# A nanobody against a bacterial metal-binding protein

An arginine on a helical turn, with two more arginines close behind it in the chain, is the landmark of this site. It belongs to our target, a metal-binding protein from Pseudomonadota, and our binder is a nanobody. Nothing here has been made or tested: every structure and every effect on binding is computed.

Target sequence: MSRQWTLLGADGQPFLSDRPGSLGGHRRSHIYGRLDCPVALRLIAKGHDLRRNRVFFLDEVSACAAGYRPCARCLPEAYKRWKADLGDMD

Starting nanobody: QVQLQESGGGLVQAGGSLRLSCAASGSDLSYGITTWYRQAPGKQREWVATMGENGYTIYASSVEGRFTLSRDNAKNTVYLQMNSLKPEDTAVYYCNLLEGMDQYWGQGTQVTVSS

Predicted complex (target, then binder):
Amino acid sequence: MSRQWTLLGADGQPFLSDRPGSLGGHRRSHIYGRLDCPVALRLIAKGHDLRRNRVFFLDEVSACAAGYRPCARCLPEAYKRWKADLGDMD
Amino acid sequence: QVQLQESGGGLVQAGGSLRLSCAASGSDLSYGITTWYRQAPGKQREWVATMGENGYTIYASSVEGRFTLSRDNAKNTVYLQMNSLKPEDTAVYYCNLLEGMDQYWGQGTQVTVSS
């Protein structure tokens, strides 16, 4: 039986995927990042809110469309681009 | 059903080494976060080390430099190599898997470090 994962789509709604997510996100802060982010892993290990509110995306396009912004620590280049675009939104 | 089985504990003298294993069935460890915790009698459970989905590792400061996590995907097993053991490392060591929002625990393996 092939395995399925629950991910968030571009509309922010859950869907079943036959591929695991490539990025993790935090439902309450709307920040997305790498699955191996050391900050996120420490928070999860110590029982932080991220442990219970972690979500997953196929890719950055989906995360951004769902209204999440990149983590400044583990995705610094994506964060710089996001911040520059935010200034253009006036 | 997801099951985790720890092994490799035992009695060792201070300065010695042990390798703990956490073998999983019913799930693939590479799709979740694997964490070792430990609990000594009369103390609160303590975080030891964590391996993320893609293999990145982080360690508590009390064990960093002495303990090393690794994973063998073919055997669906995570290992904790414990070197330079101290009496204060004496505890029951528990393996935890977080897969999505679901948590799974092993039953624990005893590590005793004599001075």

Numbering runs sequentially along each chain, not by an antibody scheme. The landmark is target R51, which binder Q103 hydrogen-bonds. Nearby, binder I33, W47 and I58 lie against the helix spanning target P38 to K46. Each mutant is built on, and compared with, the best design so far, called the reference.

## CDR3 and the arginine-rich stretch

Should we worry that M101N in the binder might wreck binding?

Result: No, it is predicted to enhance it. In CDR3, methionine only grazes target R52, whereas asparagine hydrogen-bonds to the backbone of target R51 and R54. A short amide probably suits these backbone groups better than a nonpolar chain does. This mutant becomes the reference.

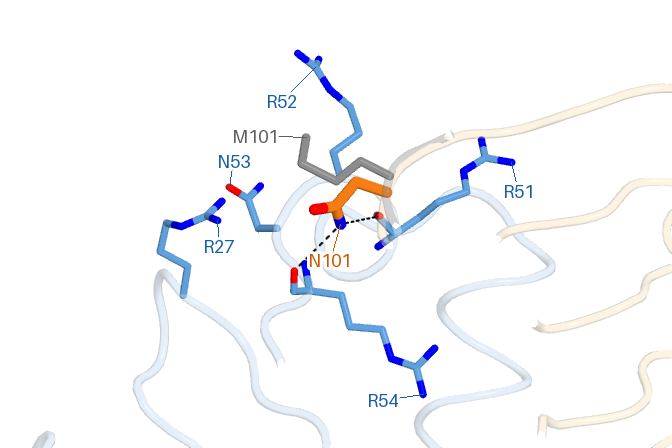
M101N near target R51, R52 and R54, with the old side chain gray, the new one orange and target residues blue. The close-ups each come from a single predicted structure, whose polar contacts are dashed; the text follows the consensus of the predictions, so the two can differ.

What is your estimate: do L98R and G100S together improve, impair or maintain binding?

Result: They likely impair it severely. In the reference, binder L98 rests against target R51 and binder G100 brushes target F56. The mutant cannot be placed reliably. Arginine beside arginine may repel, and serine may restrict the loop, but we cannot separate the two.

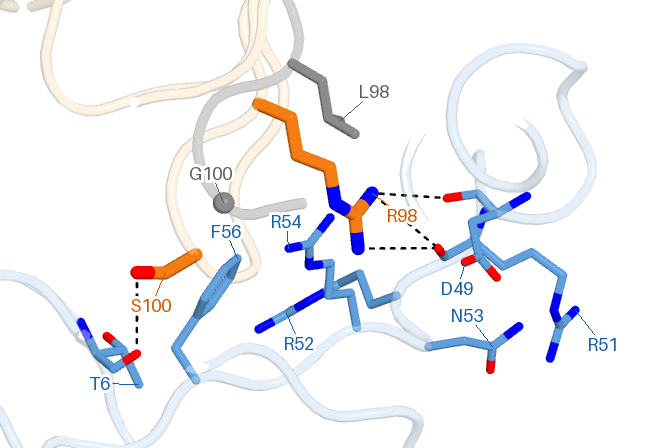
L98R and G100S with target R51, R54 and F56.

## CDR1 and CDR2

Is Y31S with T50S a neutral change for binding?

Result: No, it is predicted to be highly detrimental. Binder Y31, in CDR1, lies against target W5 and P20, while binder T50, in CDR2, lightly touches target L41 and A45. No dependable complex emerges. Both serines remove nonpolar surface, a plausible cause.

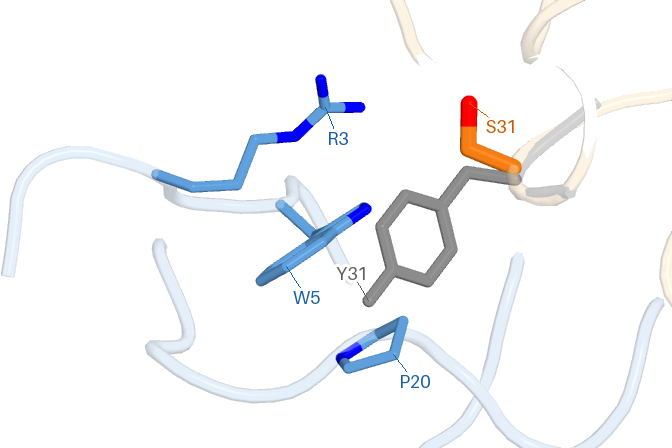
Y31S, laid onto the reference pose, with target R3, W5 and P20.

Might Y31R with Y56S spoil binding?

Result: Yes, binding is predicted to worsen. Binder R31 keeps target W5 and hydrogen-bonds to the backbone of target Q4, but loses P20 and brings positive charge close to target R3. In CDR2, binder S56 keeps the tyrosine's contact with target D36 but loses P38.

Elsewhere, the salt bridge to target R3 passes from binder E99 to D28, and binder N101 trades the backbone of target R54 for that of R52. The new polar bonds apparently do not repay the losses.

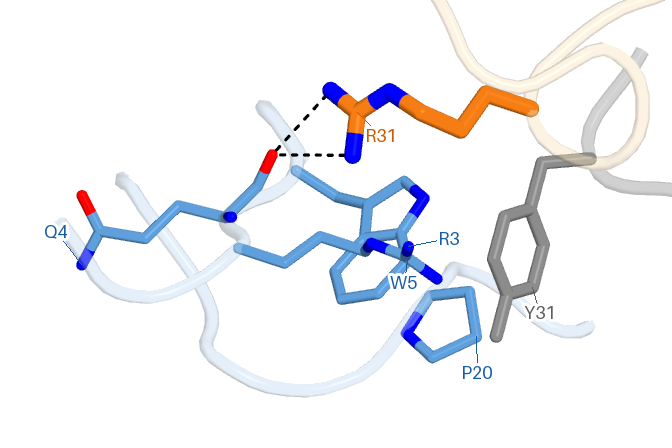
Y31R with target R3, Q4, W5 and P20.

Would you expect N54Y to improve, impair or maintain binding?

Result: It likely impairs it. Binder N54, in CDR2, sits against target D36. Tyrosine keeps that contact and adds a hydrogen bond to D36 through its own backbone, so the contacts do not explain the decline.

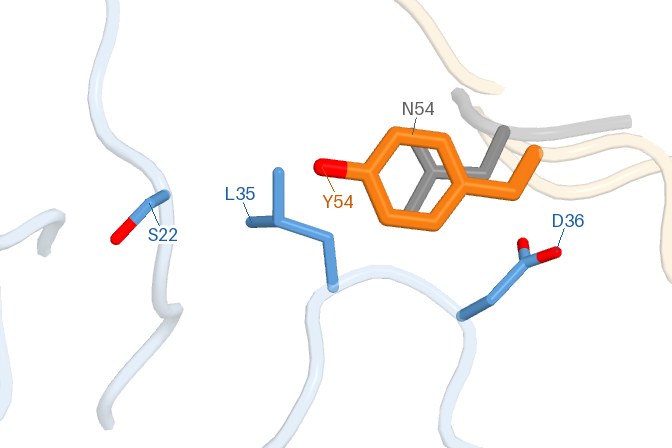
N54Y with target S22, L35 and D36.

Does I33V with Y56W leave binding unchanged?

Result: No, the predicted loss is large. In the reference, binder I33 of CDR1 meets target L41 and I44, and binder Y56 covers target D36 and P38. The mutant's position is uncertain. Valine might leave a gap, or tryptophan might crowd the start of the helix.

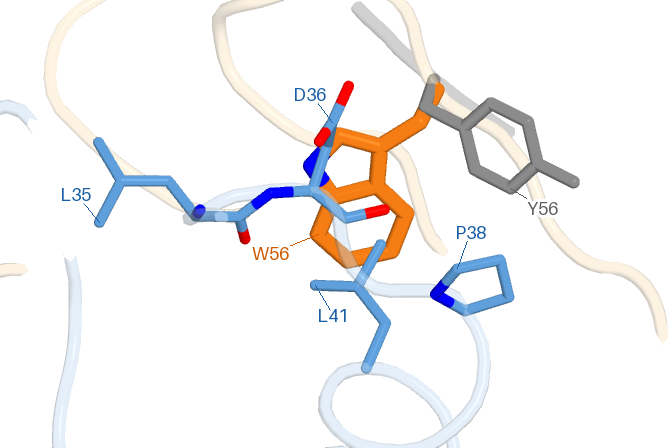
Y56W, laid onto the reference pose, with target D36, P38 and L41.

Is there reason to fear Y31M with N54S?

Result: Yes, predicted binding weakens. Binder M31 retains target P20 but gives up W5, and binder S54 still meets target D36. Binder Q103 also stops resting against target R51. Losing the aromatic partner of W5 may matter, though serine could share the blame.

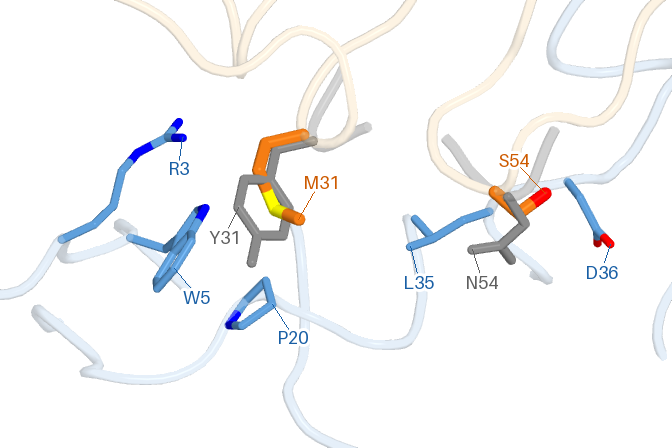
Y31M and N54S with target W5, P20 and D36.

How would you call G52S with Y56D: better, worse or the same?

Result: Binding is likely much worse. Binder G52, in CDR2, just reaches target L41, and binder Y56 lies over target D36 and P38. The mutant finds no convincing placement. Aspartate could be repelled by D36, while serine adds bulk where glycine has no side chain.

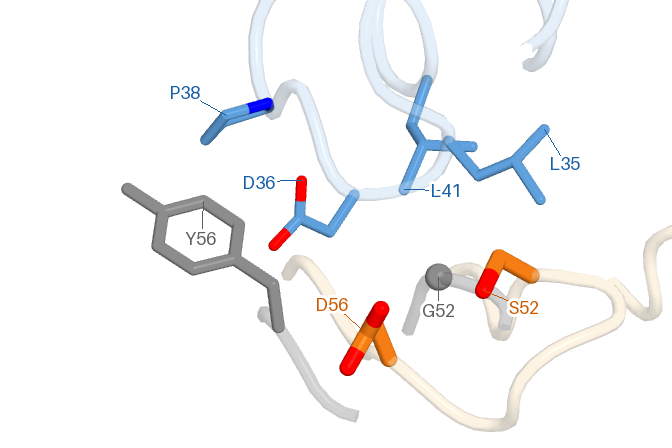
Y56D and G52S with target D36, P38 and L41.

Is N54F neutral as far as binding goes?

Result: No, it is predicted to be detrimental. Phenylalanine keeps asparagine's contact with target D36, hydrogen-bonds to it through the binder backbone and also reaches target L35. Again the contacts offer no explanation, but with tyrosine faring likewise, we can infer that rings suit this position poorly.

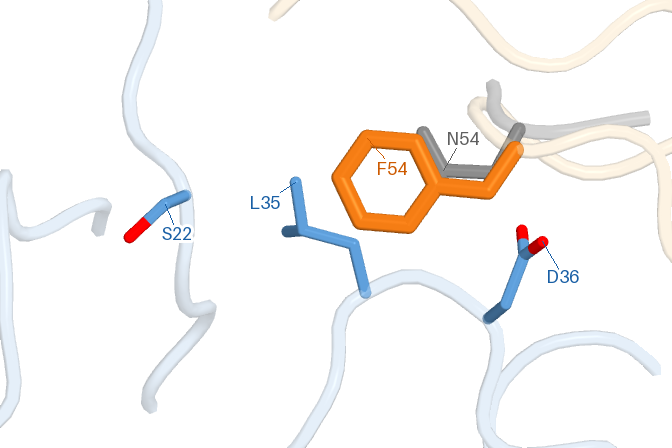
N54F with target S22, L35 and D36.

## CDR3 and the target's N-terminus

Should L98V with E99M worry us?

Result: Yes, binding is predicted to worsen sharply. Binder V98 meets target R51 as leucine does, but binder M99 cannot form glutamate's salt bridge with target R3 and finds no lasting partner. Binder N101 also loses its bonds to the backbone of target R51 and R54, and binder W47 loses target K46. The missing charge is a natural suspect, although valine may contribute.

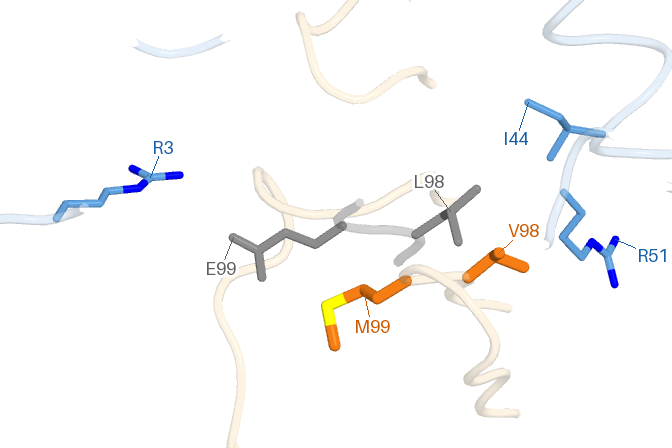
L98V and E99M with target R3, I44 and R51.

## The helix face

What do you estimate for I58W: improvement, impairment or no change?

Result: Severe impairment is likely. Binder I58, in CDR2, nestles among target P38, L41 and R42. With tryptophan, no trustworthy complex is found. This lone replacement suggests that the spot cannot accommodate a large, rigid ring.

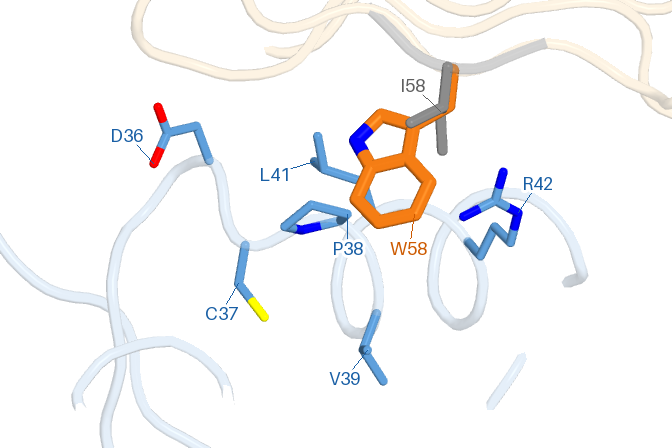
I58W, laid onto the reference pose, with target P38, L41 and R42.

Is I33M with Y56D a neutral pair?

Result: No, it is predicted to be very damaging. The replacements alter binder I33, against target L41 and I44, and binder Y56, against target D36 and P38, and the mutant has no reliable docking position. Both mutants carrying D56 fare badly, which fits repulsion from D36, but neither isolates it.

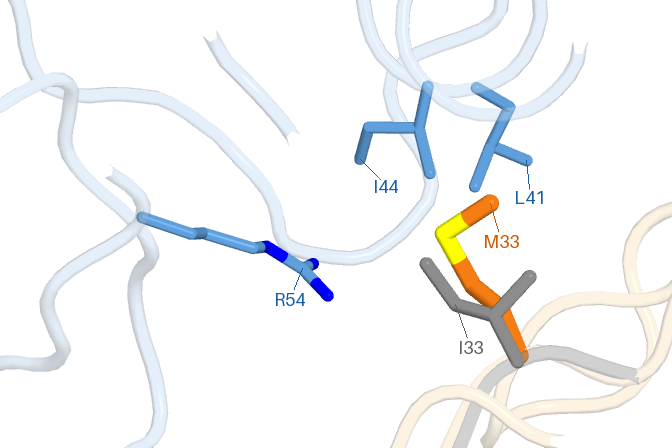
I33M, laid onto the reference pose, with target L41, I44 and R54.

Could S27G with Y56K ruin binding?

Result: No, the pair is predicted to strengthen it. Binder position 27, in CDR1, makes no lasting target contact as serine or glycine. Binder K56 meets target D36 and L41, where tyrosine meets D36 and P38. A positive charge plausibly suits the neighborhood of D36, although no salt bridge is seen and glycine might help through loop shape. The new reference carries both replacements, along with M101N.

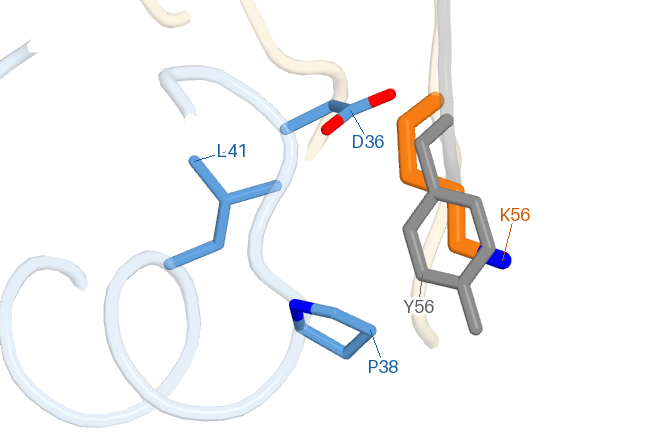
Y56K with target D36, P38 and L41.

## Acidic residues facing target arginines

Do you expect D28L to improve, impair or maintain binding?

Result: It likely impairs it. Binder D28, in CDR1, only skims target R3, and leucine holds no steady contact at all. Even a loosely placed negative charge may be useful near this arginine.

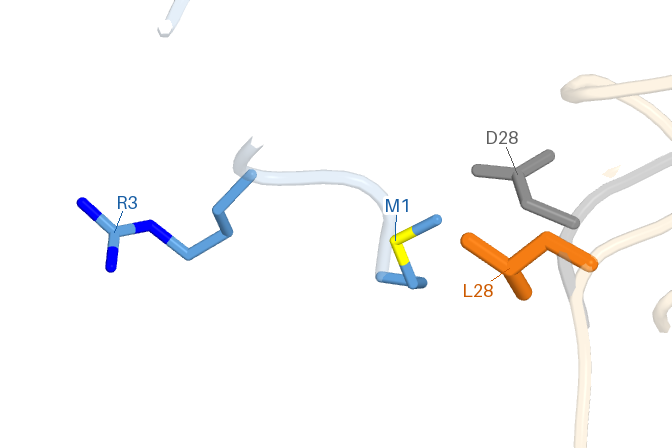
D28L with target M1 and R3.

Is binding indifferent to E53R with N54Q?

Result: No, it is predicted to suffer greatly. Binder E53, in CDR2, forms a salt bridge with target R54, whereas arginine merely brushes target L35. Binder Q54 loses asparagine's light contact with target L35 and D36, and the nanobody adopts a different pose. Charge reversal is a plausible cause, though it is not tested alone.

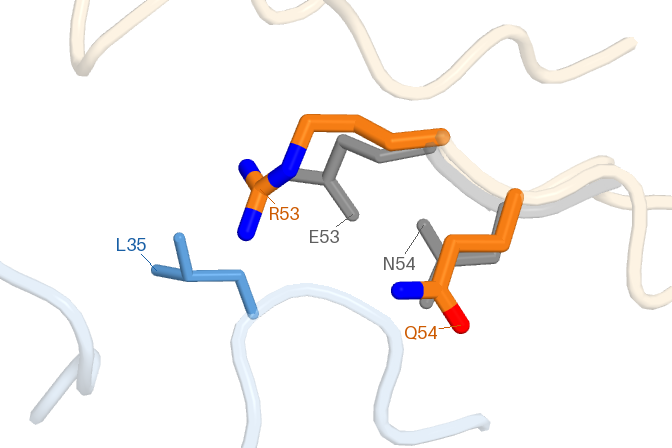
E53R and N54Q with target L35, the old binder laid onto the new pose.

## The helix and its flanks

Need we worry about I33M on its own?

Result: Yes, predicted binding falls steeply. Binder I33 fits against target L41 and I44, but methionine only grazes L41. The pose shifts, and binder N101 loses its bond to the backbone of target R54. Since the pair containing the smaller valine also fares badly, isoleucine's particular size and branching seem to matter.

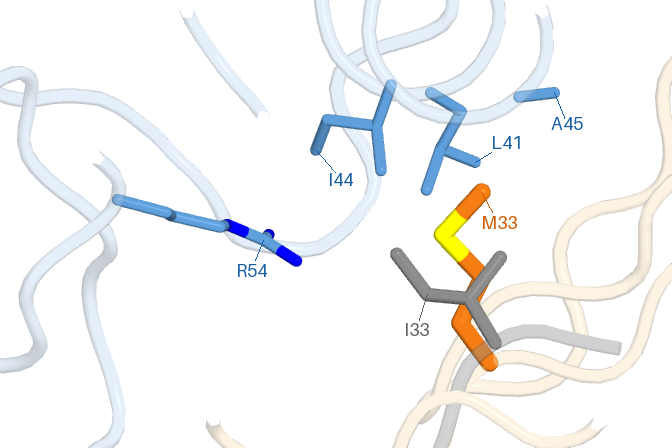
I33M with target L41, I44, A45 and R54.

What is your forecast for T35R: a gain, a loss or no change?

Result: A large loss of binding is likely. Binder T35, in CDR1, lightly touches target A45, and the arginine mutant cannot be positioned with confidence. A long, charged side chain probably fits poorly against this nonpolar part of the helix.

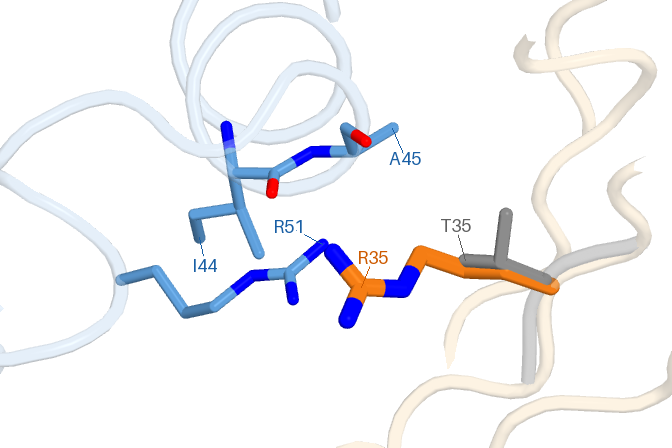
T35R, laid onto the reference pose, with target I44, A45 and R51.

Is N101M a neutral replacement?

Result: No, it is predicted to be detrimental. Restoring the binder's methionine exchanges hydrogen bonds to the backbone of target R51 and R54 for a glancing contact with target R52. The preference for asparagine thus appears in both directions.

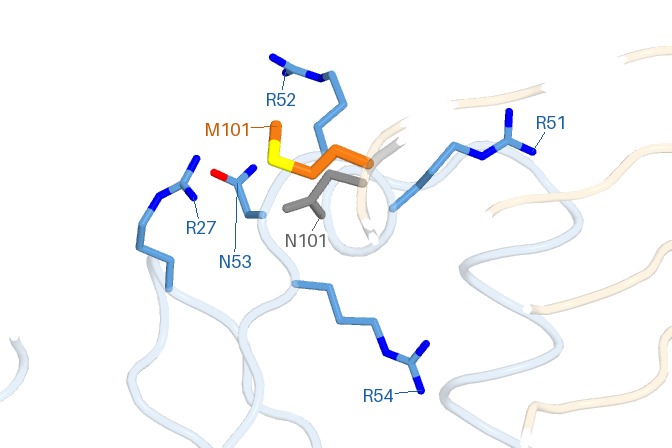
N101M with target R51, R52 and R54.

Should we be concerned that N54T might harm binding?

Result: No, it is predicted to improve it. In the current reference, binder N54 only brushes target L35 and D36, while threonine settles against D36. Its compact, branched shape may suit this spot, though contact alone cannot be the reason, since serine and both rings also meet D36. This mutant becomes the reference.

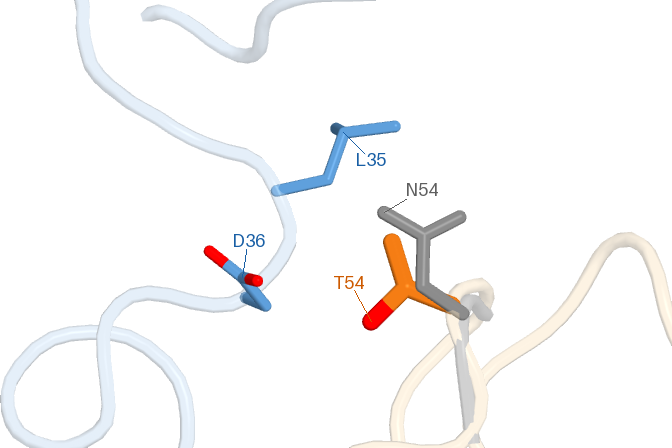
N54T with target L35 and D36.

## The whole interface

The best design carries S27G, N54T, Y56K and M101N. It is predicted to bind far better than the starting nanobody, with a confidently modelled interface.

Final nanobody: QVQLQESGGGLVQAGGSLRLSCAASGGDLSYGITTWYRQAPGKQREWVATMGETGKTIYASSVEGRFTLSRDNAKNTVYLQMNSLKPEDTAVYYCNLLEGNDQYWGQGTQVTVSS

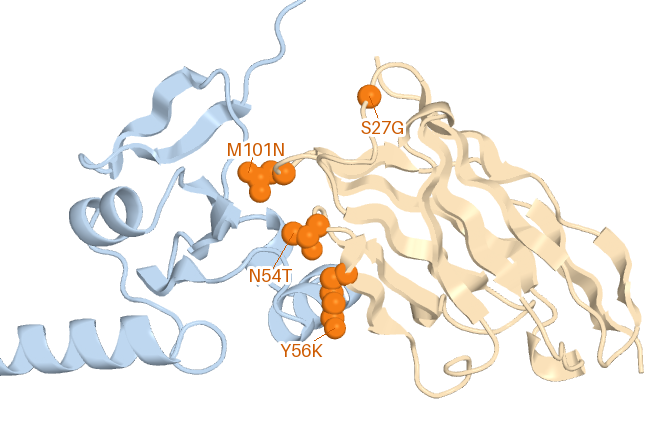
The final complex, with the target pale blue, the binder pale orange and side chains that differ from the start as orange spheres.

What does this target want from a binder? Along its helix, the predictions favor closely fitted nonpolar side chains: binder I33 against target L41 and I44, and binder I58 against target P38, L41 and R42. Framework W47 and Y37 also contact the helix, but their importance is untested. Binder Y31 offers a ring to target W5 and P20, and every mutant replacing it, always alongside another change, is predicted to bind less well.

Around the target's arginines, the predictions favor acidic and polar partners: binder E53 for target R54, binder E99 and D28 near target R3, and binder N101 for the backbone of target R51 and R54. Binder L98 and Q103 meet R51 too. Beside target D36, they favor binder T54 and, with the caveat that it arrives together with S27G, binder K56.

The predictions argue against methionine at binder positions 33 and 101, arginine at 35, tryptophan at 58 and aromatic rings at 54. Less directly, they warn against like charges: arginines facing the target's arginines, or an acid beside its D36.